Side-chain swaps in a nanobody against a Megasphaera DUF4406 protein

The surface covered by the starting nanobody took in a loop rich in hydrophobic residues, the edge of a helix, and the last strand and tail of the target, a DUF4406 domain-containing protein from Megasphaera. All structures and changes in binding were computed, and none was measured.

Target: MKKKRLFYVSHPYGGNPENEKAVQDIIDEMSGRKLRPNSFIFMPFGDDSKFVSPIHILGSLYDAIPYIDGLDLCLSLLRRCDGIILCGDWQHSRGCMAEYGYAKASGIPVFFFPREA

Starting binder: QVQLVETGGGLVQTGGSLRLSCKASGRTPIIFIGGWFRQAPGKERDFVAKISRSGSRTTYADSVKGRFTISRDNASNMVYLLMNNLKPEDTAVYYCAANIELRNSRGDYELLIYWGQGTQVTVSS

The predicted pose of the binder on its target:
């Protein structure tokens, strides 16, 4: 039986539409829905893999609740994921760093977004 | 350690055809050859085609769509690029590309893109 896998896409957000676009582009590419020039191929992920991000949970709630409550919701989603993919300038994002720390503490596999060797 | 070997390049006249092949050799747990790129002199590396792990999804650059076909044989771990109706602007070094999954010292997964050495395709007028 091949089970579907769900991956959490961790990318800086800050309510910034440019970050929202970047995350959606990453998800579209990894899902095979869109091709970008110089794009990567995610070989460890099966064709039925699914991807979610904080944008899918927070959306219109981002400015409506305290930051820590939003993070709590995102970590609850991450807890149910089969892995986390760290993207963008994640090391300078308190949300991404919290998600990374949570994943390491919880035994959730951590993947870095593909880069050239 | 890991080597990607492209074959099938050469000199061909406008309108001709070539079939490129890419094979991975070496020892690593996960190597997925999934794409072809090309680089013409003085230009940046440019996407040509990619193929999903199962082979069921393919994507092409607009400039080659309808003329080039990417395919794979998972039993032999080979990826191919059939190039038909070649044009002088297709002249370039063609590289296959693979993703390599490596586990780092913290136990996290690096997803690295590895390129072959390239094969020259020259299309004469």
């Amino acid at each position: 039986m091949k089970k579907k896998r769900l991956f959490y896409v961790s990318h800086p957000y800050g309510g910034n539409p440019e970050n929202e676009k970047a995350v959606q582009d990453i998800i579209d590419e990894m899902s095979g829905r869109k091709l970008r020039p110089n794009s990567f191929i995610f070989m460890p992920f099966g064709d039925d893999s699914k991807f979610v991000s904080p944008i899918h949970i927070l959306g219109s709630l981002y400015d409506a609740i305290p930051y820590i409550d939003g993070l709590d919701l995102c970590l609850s989603l991450l807890r149910r994921c089969d892995g986390i993919i760290l993207c963008g300038d994640w090391q300078h994002s308190r949300g991404c760093m919290a998600e990374y720390g949570y994943a390491k503490a919880s035994g959730i596999p951590v993947f870095f977004f593909p880069r050239e060797a | 350690q890991v080597q990607l070997v492209e074959t099938g390049g050469g000199l061909v006249q406008t309108g001709g055809s070539l079939r490129l092949s890419c094979k991975a050799s070496g020892r690593t747990p996960i190597i997925f050859i999934g794409g072809w790129f090309r680089q013409a002199p003085g230009k940046e590396r440019d996407f040509v085609a990619k193929i999903s792990r199962s082979g069921s999804r393919t994507t092409y650059a607009d400039s080659v769509k309808g003329r080039f076909t990417i395919s794979r044989d998972n039993a032999s771990n080979m990826v191919y690029l059939l190039m038909n109706n070649l044009k002088p602007e297709d002249t370039a070094v063609y590289y296959c590309a693979a993703n390599i999954e490596l586990r780092n010292s913290r136990g996290d997964y690096e997803l690295l893109i590895y390129w072959g050495q390239g094969t020259q395709v020259t299309v004469s007028s």

Residues were numbered sequentially along each chain, without an antibody numbering scheme. Each round was compared with the template, the best design up to that point.

Round 1 put tyrosine in place of both Phe32 in the binder's CDR1 and Arg106 in CDR3, a pair predicted to be harmless. Tyr32 extended the old contact with target Met43 to Phe42 and Pro44, without net benefit. Position 106 still bonded to target Lys104 through its backbone, which any side chain might allow. The template was unchanged.

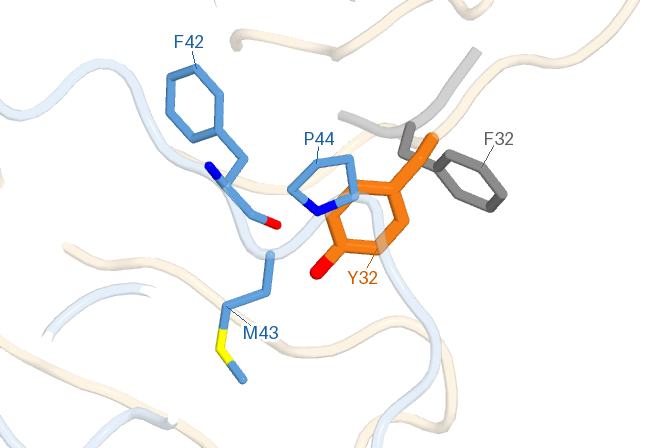
Tyrosine in place of binder Phe32 near target Phe42, Met43 and Pro44, with the old side chain gray, the new one orange and the target blue. Dashes in these pictures mark polar contacts in a single prediction; the text follows the consensus of the predictions, so the two can differ.

In round 2, valine in place of Ile113 in CDR3 was also predicted to be harmless. The shorter side chain lost target Phe40 and Pro114, but the backbone hydrogen bonds to target Arg115 and Ala117 survived and may have mattered more. Isoleucine stayed.

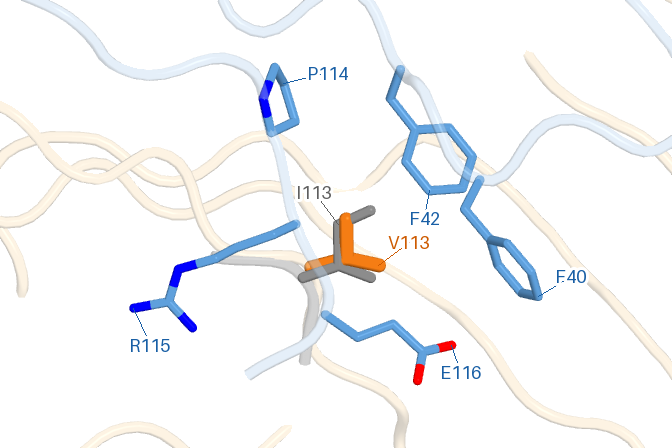
Valine in place of binder Ile113, with target Phe40, Pro114, Arg115 and Glu116.

Round 3 combined phenylalanine in place of Gly34 in CDR1 with asparagine in place of Lys50 in CDR2, and predicted binding was about the same. Position 34 made no steady contact in either form. Asn50 traded a salt bridge to target Glu29 and packing on Leu35 for contact with Phe42, while binder Arg57 gained a salt bridge to target Asp47. Losses and gains may have balanced, and neither swap was kept.

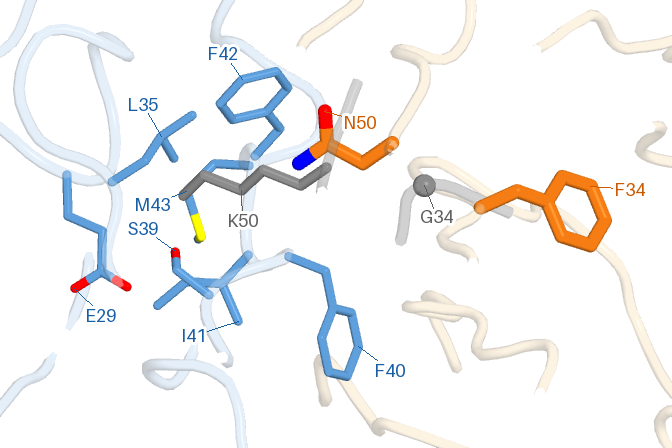
Asparagine in place of binder Lys50 and phenylalanine in place of Gly34, with target residues including Glu29, Leu35 and Phe42.

Tyrosine in place of Ile51 in CDR2 and phenylalanine in place of Asp108 in CDR3, tested together in round 4, were predicted to be very harmful. Ile51 had made no steady contact, whereas Asp108 had formed a hydrogen bond to target Tyr100 and a salt bridge to Lys104. The variant could not be placed reliably on the target and was dropped. Either ring might have been too bulky.

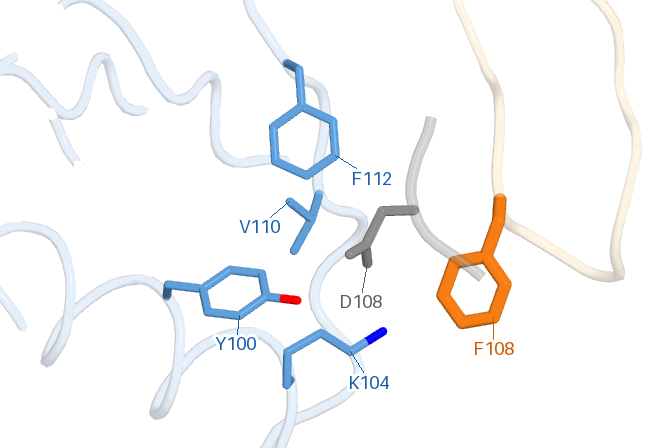
Phenylalanine in place of binder Asp108, laid onto the template's pose beside target Tyr100, Lys104, Val110 and Phe112.

Round 5 introduced threonine in place of Ile33 in CDR1 and leucine in place of Asn99 in CDR3, which together were predicted to be helpful. Ile33 had lacked steady contacts, but Thr33 lay against target Phe40 and Phe42 and hydrogen-bonded to the Phe42 backbone. Where Asn99 had only grazed the target, Leu99 packed against Phe40, Pro44 and Pro114. A small polar group beside exposed backbone and a nonpolar one among rings both made chemical sense, although their contributions could not be separated. This variant became the template.

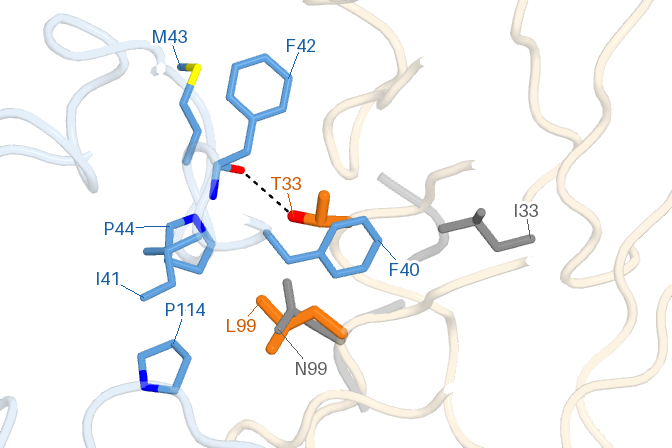
Leucine in place of binder Asn99 and threonine in place of Ile33, with target residues including Phe40, Phe42, Pro44 and Pro114.

For round 6, lysine in place of Ala98 in CDR3, the prediction was severe harm. Alanine had just brushed target Phe40, and the variant had no dependable bound arrangement. A long, charged side chain probably fitted poorly so near that hydrophobic patch, and alanine was retained.

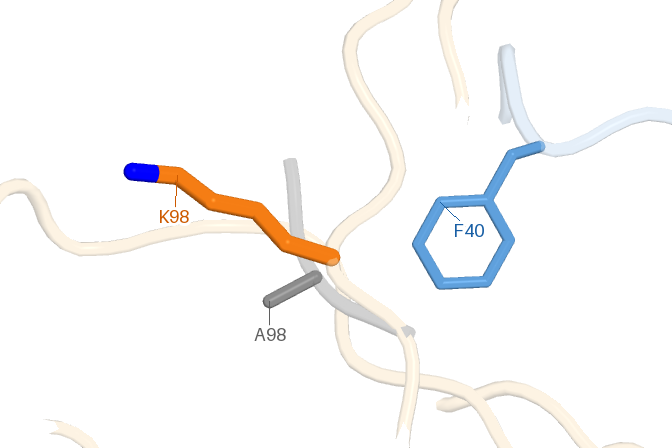
Lysine in place of binder Ala98, laid onto the template's pose near target Phe40.

Glycine in place of Arg106 in CDR3 was predicted to be harmless in round 7. A hydrogen bond to target Tyr100 disappeared, but the backbone bond to Lys104 remained. As with tyrosine earlier, the side chain seemed to matter little, and the template stood.

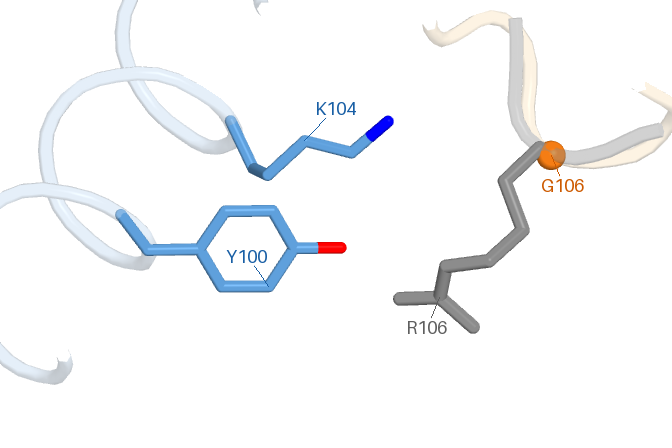
Glycine in place of binder Arg106, with target Tyr100 and Lys104.

Round 8 placed leucine in place of Glu101 in CDR3, with no appreciable change in predicted binding. Leucine packed against target Phe111, which glutamate had scarcely reached. The extra hydrophobic contact brought no evident gain and was not carried forward.

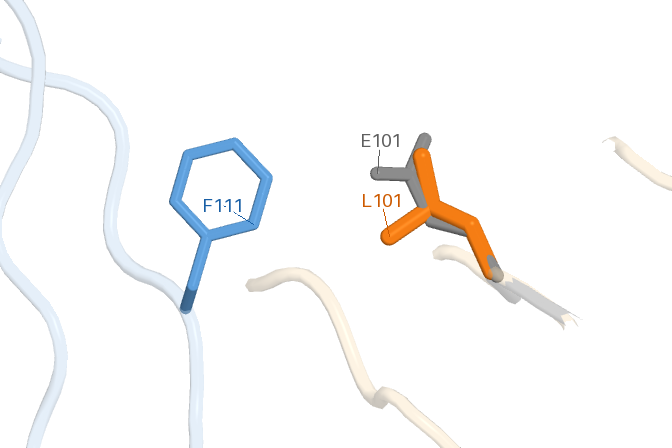
Leucine in place of binder Glu101 beside target Phe111.

In round 9, leucine in place of Phe32 in CDR1 was predicted to be helpful. A glancing contact with target Pro44 became steady packing. Binder Thr33 also gained a hydrogen bond to the backbone of target Phe40, and framework Trp115 reached that residue, although binder Leu99 lost target Pro44. The smaller, nonaromatic side chain may have let the target loop settle more closely. Leu32 entered the template.

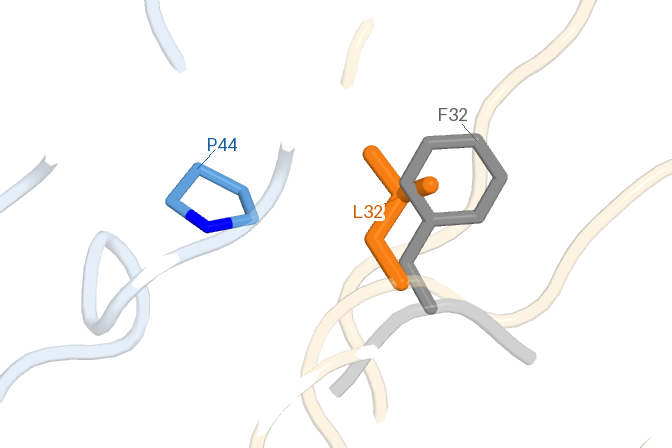
Leucine in place of binder Phe32 beside target Pro44.

Phenylalanine in place of Leu111 in CDR3, the swap in round 10, was predicted to be strongly harmful. The ring kept leucine's packing against target Phe45 and Pro114 and the backbone bond to Arg115, and even added target Phe111. These contacts did not explain the loss, though crowding was a possibility. Leucine stayed.

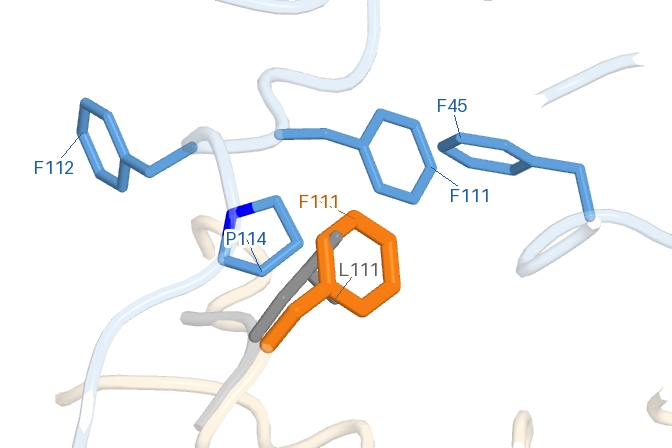
Phenylalanine in place of binder Leu111, with target Phe45, Phe111, Phe112 and Pro114.

Round 11 tested glycine in place of Asp108 in CDR3, which was predicted to be harmless. Glycine gave up the bonds to target Tyr100 and Lys104 and hardly touched Val110 and Phe112, while binder Lys50 and Arg53 gained hydrogen bonds to the target loop's backbone. The aspartate thus appeared dispensable, suggesting that losing its charge was not the main problem in round 4. The template was left as it was.

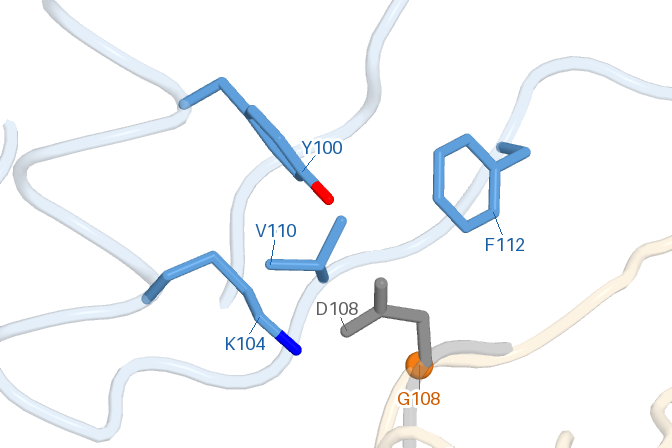
Glycine in place of binder Asp108, with target Tyr100, Lys104, Val110 and Phe112.

With asparagine in place of Thr33 in CDR1 and serine in place of Thr58 in CDR2, round 12 left predicted binding essentially level. Asn33 reproduced threonine's packing and hydrogen bonds at target Phe40 and Phe42, and position 58 remained at the fringe of Phe42. Either small polar residue seemed to serve at position 33, and neither swap was adopted.

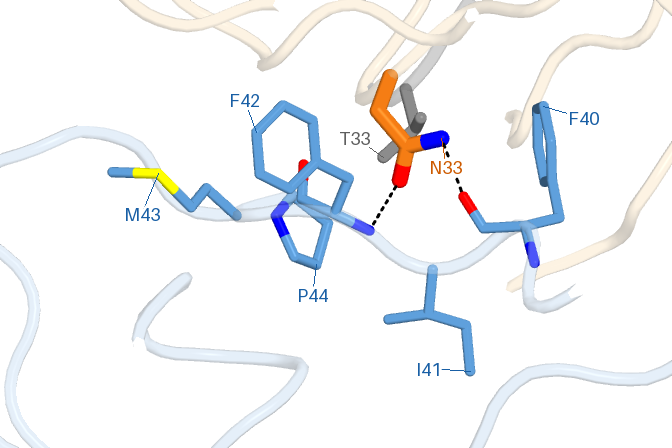
Asparagine in place of binder Thr33, with the target loop from Phe40 to Pro44.

Asparagine in place of Ser52 in CDR2 was predicted to be helpful in round 13. It preserved the packing against target Phe42 and added a hydrogen bond to Asp47, plausibly because the longer amide reached the carboxylate more readily. Binder Thr33 and Arg57 each lost a hydrogen bond to the target backbone, but the variant still became the template.

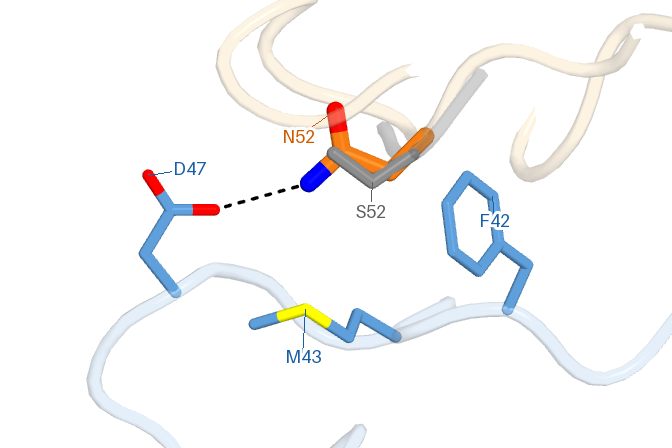
Asparagine in place of binder Ser52, with target Phe42, Met43 and Asp47.

Round 14 repeated phenylalanine in place of Leu111 on this template, and the swap was again predicted to be very harmful. The ring added target Pro44 and Phe111 to leucine's contacts, but the hydrogen bonds from binder Thr33 to target Phe40 and binder Asn52 to target Asp47 were lost. Its bulk may have displaced the target loop, and it was rejected.

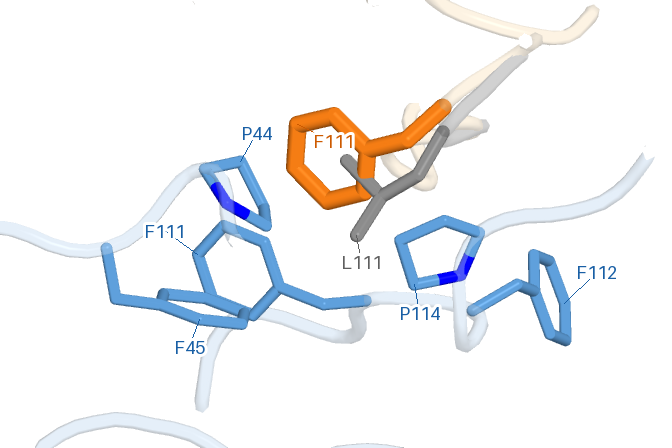
Phenylalanine in place of binder Leu111, with target Pro44, Phe45, Phe111, Phe112 and Pro114.

In round 15, valine in place of Thr59 in CDR2 was predicted to be harmless. The two similarly shaped side chains both rested against target Phe42, so the hydroxyl seemed unimportant. Threonine was kept.

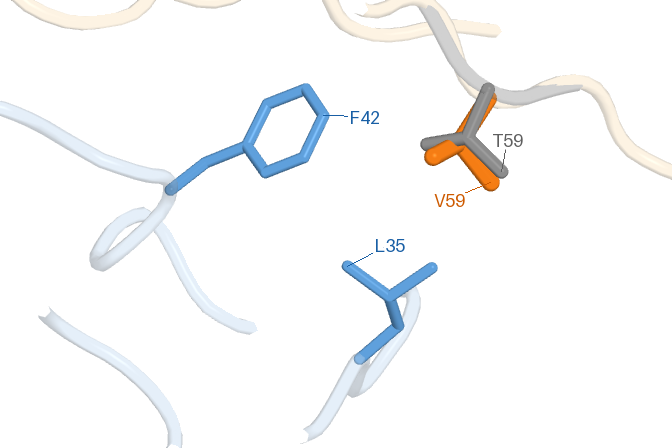
Valine in place of binder Thr59, with target Leu35 and Phe42.

The best design overall came from round 13 and carried Leu32, Thr33, Asn52 and Leu99. It was predicted to bind far better than the starting nanobody, with a confidently modelled interface.

Final binder: QVQLVETGGGLVQTGGSLRLSCKASGRTPIILTGGWFRQAPGKERDFVAKINRSGSRTTYADSVKGRFTISRDNASNMVYLLMNNLKPEDTAVYYCAALIELRNSRGDYELLIYWGQGTQVTVSS

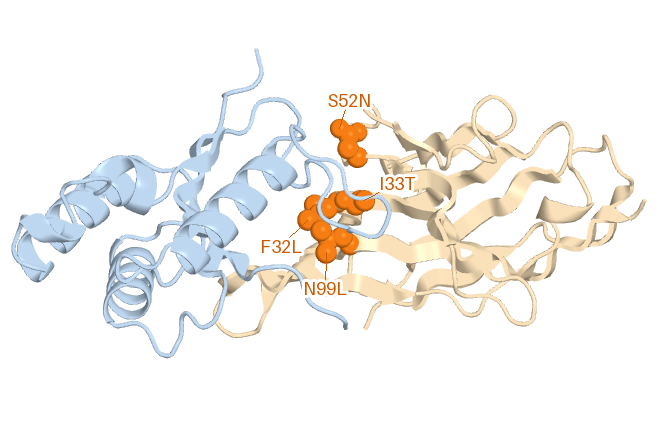
The final complex, with the target pale blue, the binder pale orange and the side chains that differ from the start as orange spheres.

Taken together, the predictions favored a binder that held two parts of this target. Along the target's last strand and tail, binder Tyr109, Leu111 and Ile113 made backbone hydrogen bonds to target Val110, Phe112, Arg115 and Ala117. Around target Phe40, Phe42, Pro44 and Pro114, the preferred combination was leucine at binder positions 32 and 99 with a small polar residue at 33 to bond with the loop's backbone. Target Asp47 was best met by asparagine at binder position 52, alongside Ser54 and Ser56.

The side chains at binder positions 106 and 108 could be removed individually at little predicted cost, and extra hydrophobicity at 59 or 101 added nothing evident. The swaps to avoid were lysine at 98, phenylalanine at 111, and the pairing of tyrosine at 51 with phenylalanine at 108. All enlarged a side chain, suggesting that fit mattered more here than added contact.